User: The target is a bacterial GIY-YIG nuclease family protein, and the binder is a nanobody of 113 residues, numbered straight along the chain.
Target sequence: MSWYIYIIRCKDNRLYTGITKDLERRVKEHNSGYGCRFTKYRTPVQLVHSEEVISRPEALKRELEIKSLRRVKKLELIG
Starting nanobody sequence: QVQLQESGGGLVQPGGSLRLSCAASGTIIRYYSFGWYRQAPGKERELVASINNEGRTSYAESVEGRFTISRDNVKNTLYLQMNSLKPEDTAMYYCRDVLRMSWGQGTQVTVSS

The two are predicted to dock like this:
């Protein structure tokens, strides 16, 4: 079972990084206000980056890498 | 829109090799993340290999060491080199643009003696 690492852009242009097994469901949860505290009042969100890896440990490691990046470096990933 | 066309499948004996290709348009192989997936009869579609926009790869345990995902940014084409093929590798193989969640039509790989 694979895992996604994703970046969503919030209404206020802030970026949120997460992991999930079901990308479509998770983006819908964020947009409905039930994603997490960070995104709850910053909807609509737009999916702007995603990667898929085989395992949860790989996804967690990649999530930490991305979260540690300064904003300018995250923007380079998004393209 | 994103269009993905898989090719290179066929019938091959155990231990043989095939190289699958995924020609892409409406997306750019160099800038986005892609994956190869397979679906055997009666099973769910599963990730086989992925490559992100930085060139980092991830492989299913069942294919690691035997399969290699790669890309040709000039031809805008994704590849899956499959070596040491086993009957268990028999499936329809698909490529996918992970951001846009777009699928190709698939190419059949059959490994049988």
């Amino acid at each position: 079972m694979s895992w996604y690492i994703y970046i969503i852009r919030c209404k206020d242009n802030r970026l949120y990084t997460g992991i999930t097994k079901d990308l479509e469901r998770r983006v819908k949860e964020h947009n409905s206000g039930y994603g997490c505290r960070f995104t709850k009042y910053r909807t609509p969100v737009q999916l702007v980056h995603s990667e898929e890896v085989i395992s949860r440990p790989e996804a967690l490691k990649r999530e930490l890498e991305i979260k540690s990046l300064r904003r300018v470096k995250k923007l380079e990933l998004i393209g | 829109q994103v269009q993905l066309q898989e090719s290179g499948g066929g019938l091959v004996q155990p231990g043989g090799s095939l190289r699958l290709s995924c020609a892409a348009s409406g997306t750019i192989i160099r800038y986005y993340s892609f994956g190869w997936y397979r679906q055997a009869p009666g099973k769910e579609r599963e990730l086989v290999a992925s490559i992100n926009n930085e060139g980092r790869t991830s492989y299913a345990e069942s294919v690691e060491g035997r399969f290699t995902i790669s890309r040709d940014n000039v031809k805008n084409t994704l590849y899956l080199q499959m070596n040491s093929l086993k009957p268990e590798d028999t499936a329809m193989y698909y490529c996918r643009d992970v951001l846009r969640m777009s699928w190709g039509q698939g190419t059949q790989v059959t490994v049988s003696s």
Where on the target does the nanobody sit, and what holds it there?

Model: All structures and binding effects discussed here are computer predictions; none has been measured. The modelled site centers on the target strand running from L47 to V53, with Y4 beside it and helix residues such as L23, E58, R62 and E65 around it. Much of it is acidic, notably E51 and E52.

All three binder loops take part. In CDR1, S33 hydrogen-bonds to the backbone of target S50 and packs against E51. In CDR2, S50, N52, N53 and S58 form hydrogen bonds, while E54 pairs with target R62 and R56 with target E65. In CDR3, R96 forms a salt bridge with target E52, and V98, L99 and M101 supply nonpolar contact. Each trial changes the working design, and its mutations are kept only if the variant is predicted to bind better.

User: Trial 1 is M101K, at the CDR3 residue resting on target L23 and E24. Does it improve binding to the target?

Model: No, it's predicted to be roughly neutral, so M101 stays. K101 loses the contact with L23 and keeps only a slight touch on E24. Lysine's positive charge may suit acidic E24 well enough to offset the lost nonpolar contact.

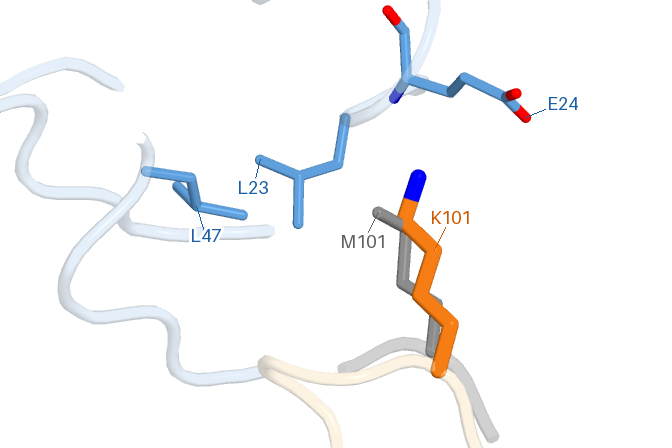
M101K in close-up, with the old side chain gray, the new one orange, and target residues L23, E24 and L47 blue. Dashes in these pictures mark polar contacts in a single prediction; only those that persist from model to model count as bonds in the text.

User: Trial 2 is N53G+S58N, both in CDR2. Does the variant retain, exceed or fall short of the working design's binding?

Model: It falls far short, by prediction. In the working design, N53 hydrogen-bonds to the backbone of target L77. S58 packs on V53 and hydrogen-bonds to both the backbone of I54 and E58. The model finds no reliable placement for the variant, so its new contacts can't be read. Glycine has no side chain to replace N53's hydrogen bond, but the pair alone can't show which mutation does the harm.

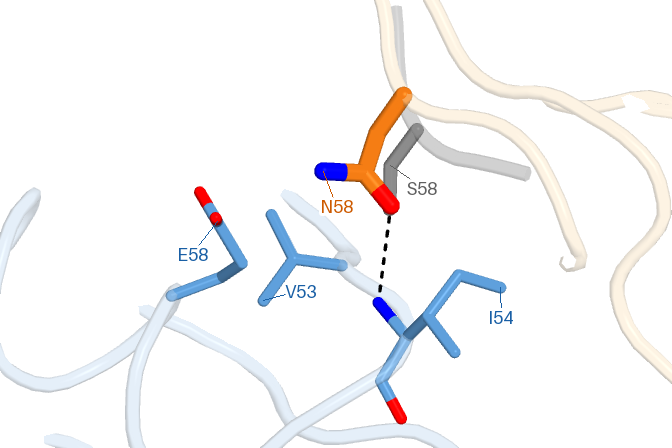
S58N in close-up, with target residues V53, I54 and E58.

User: Trial 3 is S58N by itself. Is it an upgrade or a downgrade for binding to the target?

Model: A downgrade, and a large one in the predictions. N58 still packs on target V53 but loses the hydrogen bonds to I54's backbone and to E58. Nearby, V98 loses its contact with E51, and R56 now lies against R62, another positive residue. Asparagine is polar too, so the likely problem is its larger size. This also shows that S58N is enough to sink a variant, leaving N53G's share in trial 2 unknown.

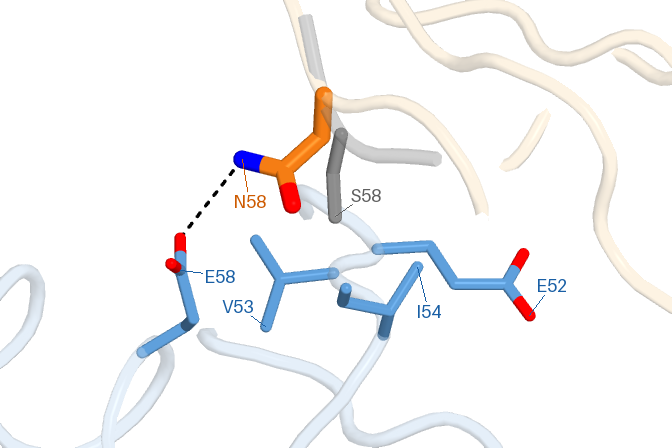
S58N alone in close-up, with target residues E52, V53, I54 and E58.

User: Trial 4 is Y59I, next door in CDR2, where the tyrosine only grazes target I54. What does it do to affinity for the target?

Model: It raises it, by prediction, and I59 joins the working design. The contacts don't explain why: I59 grazes I54 just as Y59 did. In CDR3, L99 gains packing on target S50, while V98 and L99 each lose a backbone hydrogen bond to that same residue.

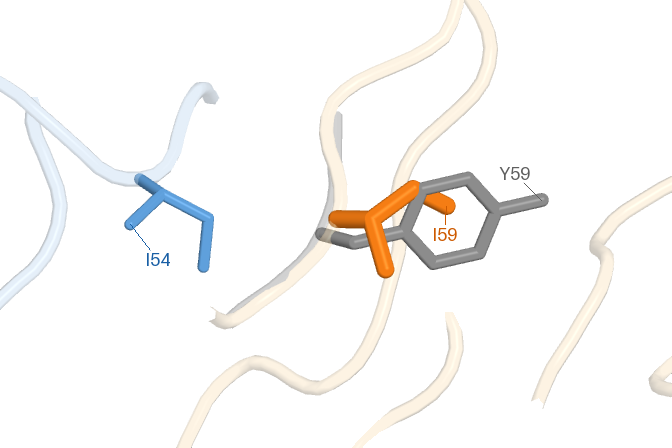
Y59I in close-up, beside target residue I54.

User: Trial 5 is S58R+L99V, one mutation in CDR2 and one in CDR3. How does it change binding?

Model: It erodes predicted binding severely. S58 has the contacts already described, and L99 packs along target L47, V48, H49 and S50. No dependable pose emerges for the variant. Arginine is much bulkier than serine, and valine is smaller than leucine, so either could plausibly hurt; the trial doesn't separate them.

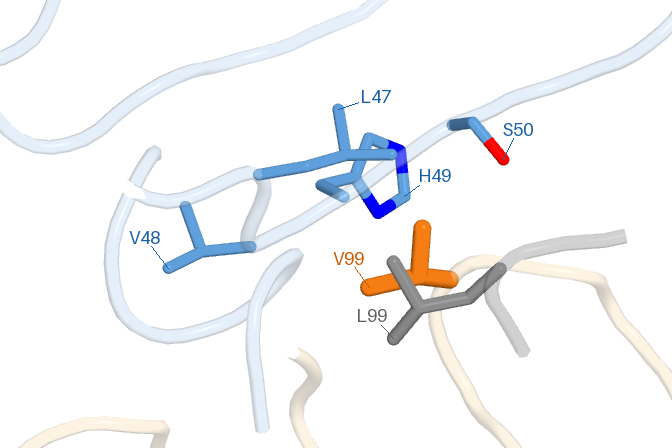
L99V in close-up, with target residues L47, V48, H49 and S50.

User: Trial 6 is N52D+R56I+R96S. Is that an improvement or a regression over the working design?

Model: A regression, predicted to be large. N52 hydrogen-bonds to target E51, R56 pairs with E65 despite sitting near the like-charged R62, and R96 bridges to E52 and hydrogen-bonds to Y4. The variant's own pose is unclear. Taken together, the mutations remove two positive charges and add a negative one facing an acidic surface, a likely reason for the loss, though no single mutation can be blamed.

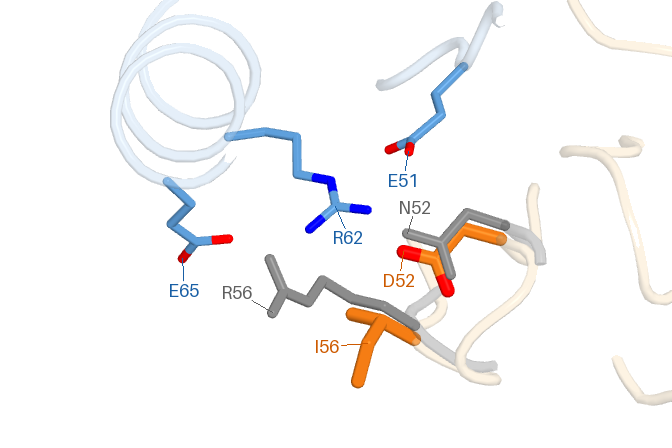
N52D and R56I laid onto the earlier pose, with target residues E51, R62 and E65.

User: Trial 7 is S33E+S50T+V98Y, touching all three loops. Does it improve binding?

Model: No, it's predicted to make binding far worse. S33 and the binder's S50 hydrogen-bond to the backbones of target S50 and E52, while V98 packs among Y4, S50, E51 and E52. The model can't place the variant with confidence. E33 would bring a negative charge toward E51, which is a plausible cause, but the three mutations aren't separated.

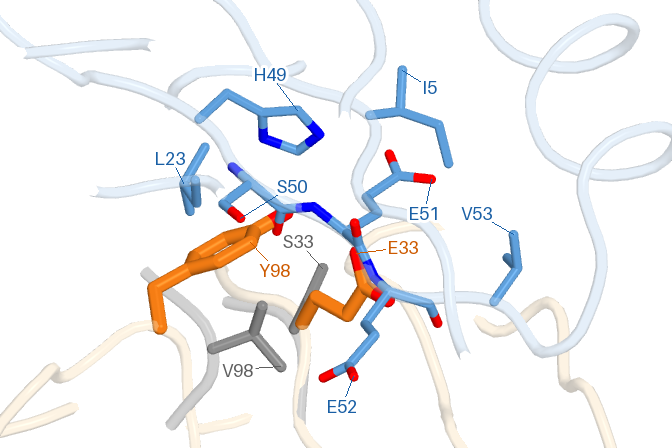
S33E and V98Y laid onto the earlier pose, with target residues I5, L23, H49, S50, E51, E52 and V53.

User: Trial 8 is S33G+I59S. Does this variant retain, exceed or fall short of the working design's binding?

Model: It falls far short, again by prediction. G33 just brushes target S50, losing both the hydrogen bond to its backbone and the packing on E51. S59 still grazes I54, but neighboring A60 loses its contact there. L99 trades packing on S50 for a backbone hydrogen bond. Glycine's missing side chain accounts for the lost contacts at 33, though I59S may contribute to the result.

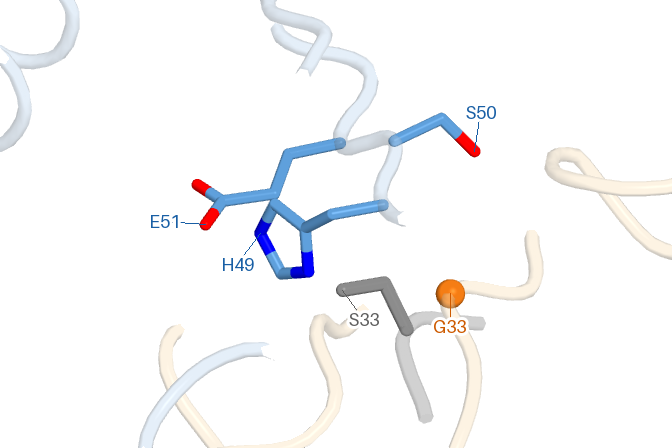
S33G in close-up, with target residues H49, S50 and E51.

User: Trial 9 is S33N+V98Y. Upgrade or downgrade?

Model: A downgrade, with much weaker binding expected. The contacts at stake are S33's with target S50 and E51, and V98's nonpolar packing against the strand and Y4. No trustworthy pose shows what replaces them. Both new side chains are larger than the old ones, so crowding is a reasonable guess, with the blame unassigned.

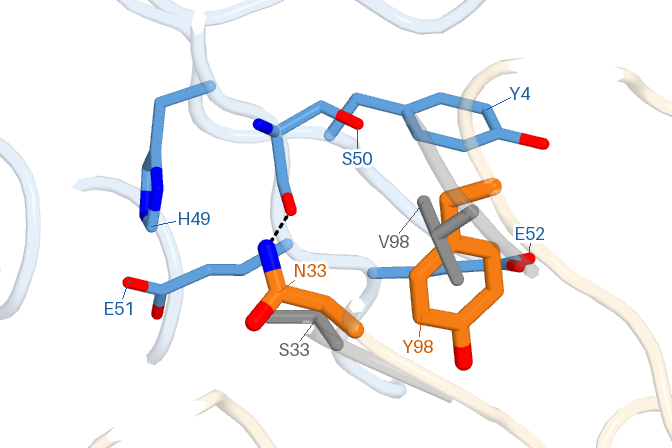
S33N and V98Y in close-up, with target residues Y4, H49, S50, E51 and E52.

User: Trial 10 is S58A+I59L. What does that do to affinity for the target?

Model: It reduces it greatly, according to the predictions. Alanine is about as small as serine but can't make side-chain hydrogen bonds, so those to I54's backbone and E58 can't survive. That probably matters, but I59L changes at the same time, and the variant's pose is too uncertain to divide the effect.

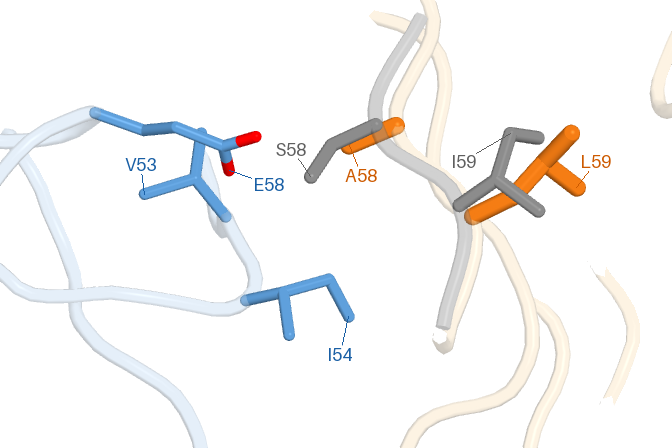
S58A and I59L in close-up, with target residues V53, I54 and E58.

User: Trial 11 is S58V+I59V. How does it change binding, briefly?

Model: It erodes it badly, by prediction. Valine at 58 is nonpolar, so it too gives up serine's hydrogen bonds, the likeliest source of trouble. I59V is a modest trim of a side chain that only grazes target I54, but its effect isn't isolated, and the modelled pose is unreliable.

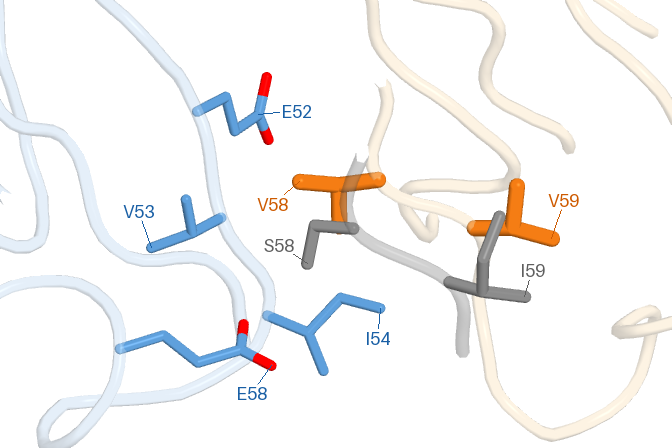
S58V and I59V in close-up, with target residues E52, V53, I54 and E58.

User: Trial 12 is S58R+V98H. Improvement or regression?

Model: A regression, and a large one as modelled. R58 replaces the small serine with a long, charged side chain, while H98 puts a more polar ring where V98 packs on target Y4, S50, E51 and E52. Either change could disturb the fit. The prediction settles on no clear pose, so the two can't be told apart.

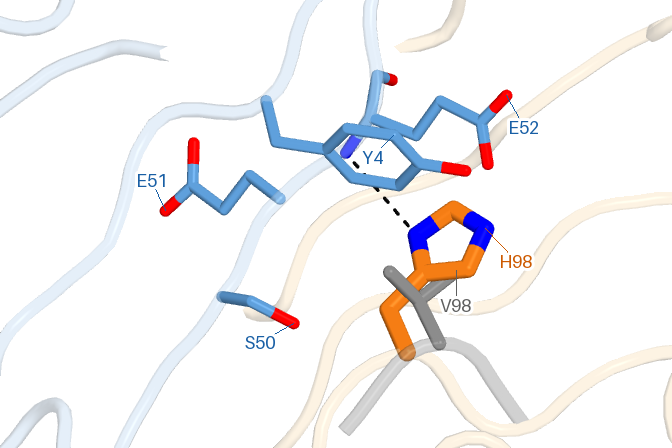
V98H in close-up, with target residues Y4, S50, E51 and E52.

User: Trial 13 is R56Q+V98I. Does it improve binding to the target?

Model: Yes, it's predicted to bind better, and both mutations enter the working design. Q56 gives up the salt bridge with target E65 but hydrogen-bonds to R62, where R56 had faced a like charge. I98 keeps all of V98's packing and adds a backbone hydrogen bond to S50. Relieved repulsion and a slightly larger nonpolar side chain may both help; their shares are unknown.

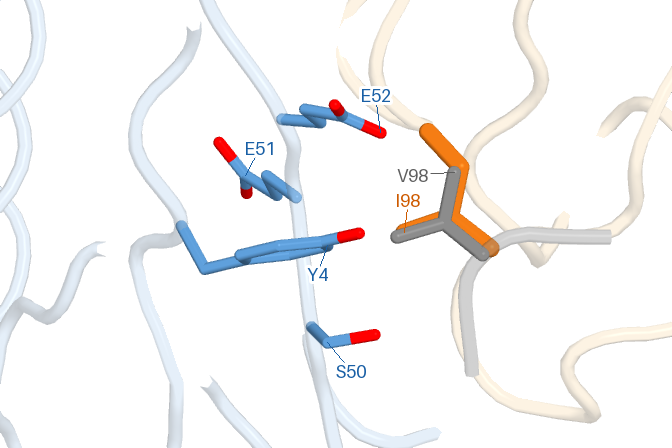
V98I in close-up, with target residues Y4, S50, E51 and E52.

User: Trial 14 is S33G+I98V, the second being a return to the earlier residue. Does the variant retain, exceed or fall short of the working design's binding?

Model: It falls far short in the predictions. V98 keeps every contact listed for I98, including the backbone hydrogen bond. G33 merely brushes target S50 and loses S33's packing on E51, and M101 no longer packs on L23. The contacts therefore point toward S33G as the main problem, without proving it.

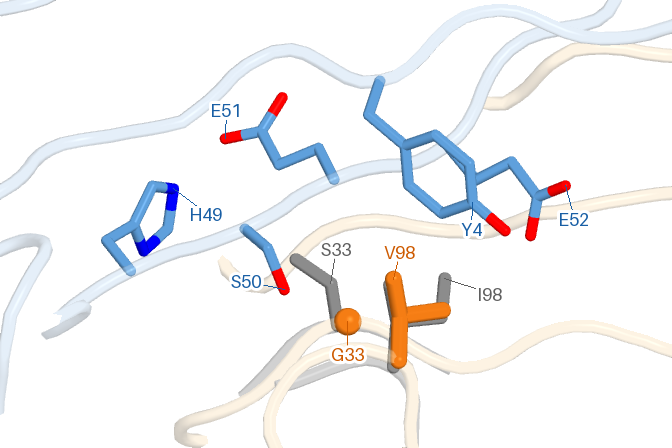
S33G and I98V in close-up, with target residues Y4, H49, S50, E51 and E52.

User: Trial 15 is I28S+Y32D+E54V, two mutations in CDR1 and one in CDR2. Upgrade or downgrade?

Model: An upgrade, by prediction, and all three are carried forward. That is surprising at 54, where valine gives up the salt bridge with target R62 and only lightly touches R62 and L77. Residue 28 has no steady contact before or after, and D32 loses a faint touch on I78. The visible gain is at unchanged Y31, which now packs on I78 and G79. That may compensate, but the trial doesn't show which mutation helps.

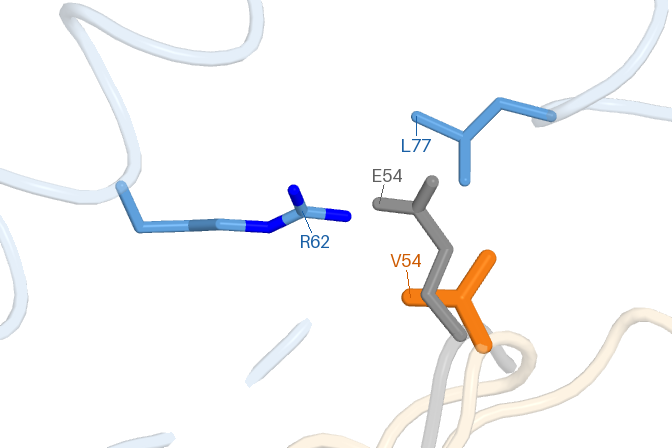
E54V in close-up, with target residues R62 and L77.

User: Trial 16 is S33T+R96W+L99M. What does it do to affinity for the target?

Model: It reduces it sharply, by prediction. R96W removes the positive charge that pairs with target E52, a likely cost. S33T adds bulk beside S50 and E51, and L99M alters the packing on L47, V48 and H49. With no confident placement for the variant, their separate effects stay open.

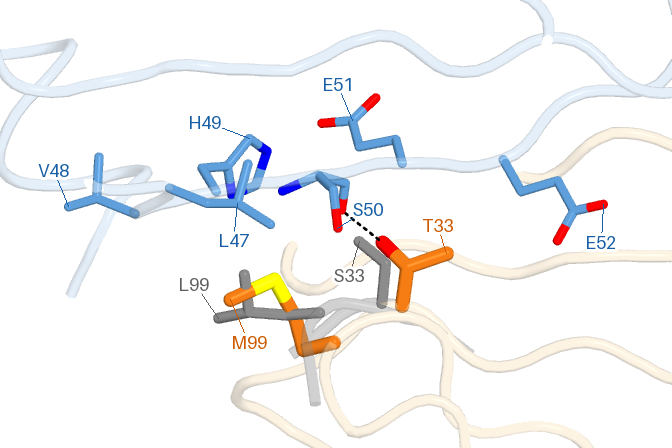
S33T and L99M in close-up, with target residues L47, V48, H49, S50, E51 and E52.

User: Which design is the overall best, then?

Model: The one from trial 15, which carries Y59I, R56Q+V98I and I28S+Y32D+E54V. It is predicted to bind far better than the starting nanobody, with a confidently modelled interface.
Final nanobody sequence: QVQLQESGGGLVQPGGSLRLSCAASGTSIRYDSFGWYRQAPGKERELVASINNVGQTSIAESVEGRFTISRDNVKNTLYLQMNSLKPEDTAMYYCRDILRMSWGQGTQVTVSS

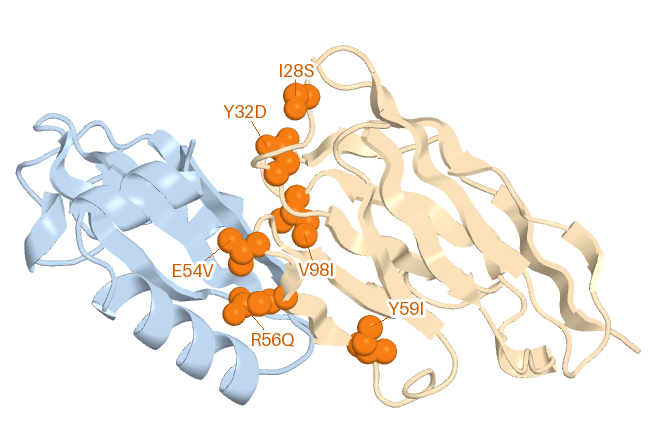
The whole final complex, with the target pale blue, the binder pale orange, and side chains that differ from the start as orange spheres.

User: What does this target want from a binder?

Model: The predictions favor a small, hydrogen-bonding side chain at 58. S58N fails alone, and the variants with arginine, alanine or valine there also fail, though each has a partner mutation. Serine also looks best at 33: variants with glutamate, glycine, asparagine or threonine all do far worse, but never as single mutations.

In CDR3, keep a positive charge at 96 to face target E52, and medium-sized nonpolar side chains at 98 and 99 to pack along the strand. Isoleucine at 98 appears in a better variant, while those with tyrosine or histidine fail; these lessons, too, rest on combined mutations. Position 101 tolerates lysine.

In CDR2, isoleucine at 59 is favored over tyrosine on its own evidence, for reasons the contacts don't reveal. Glutamine at 56 looks suitable near R62, and the salt bridge from E54 seems dispensable in the company of I28S and Y32D. Above all, avoid adding negative charge toward E51 and E52, bulk at 33 or 58, or several changes at once to residues that already hold the strand.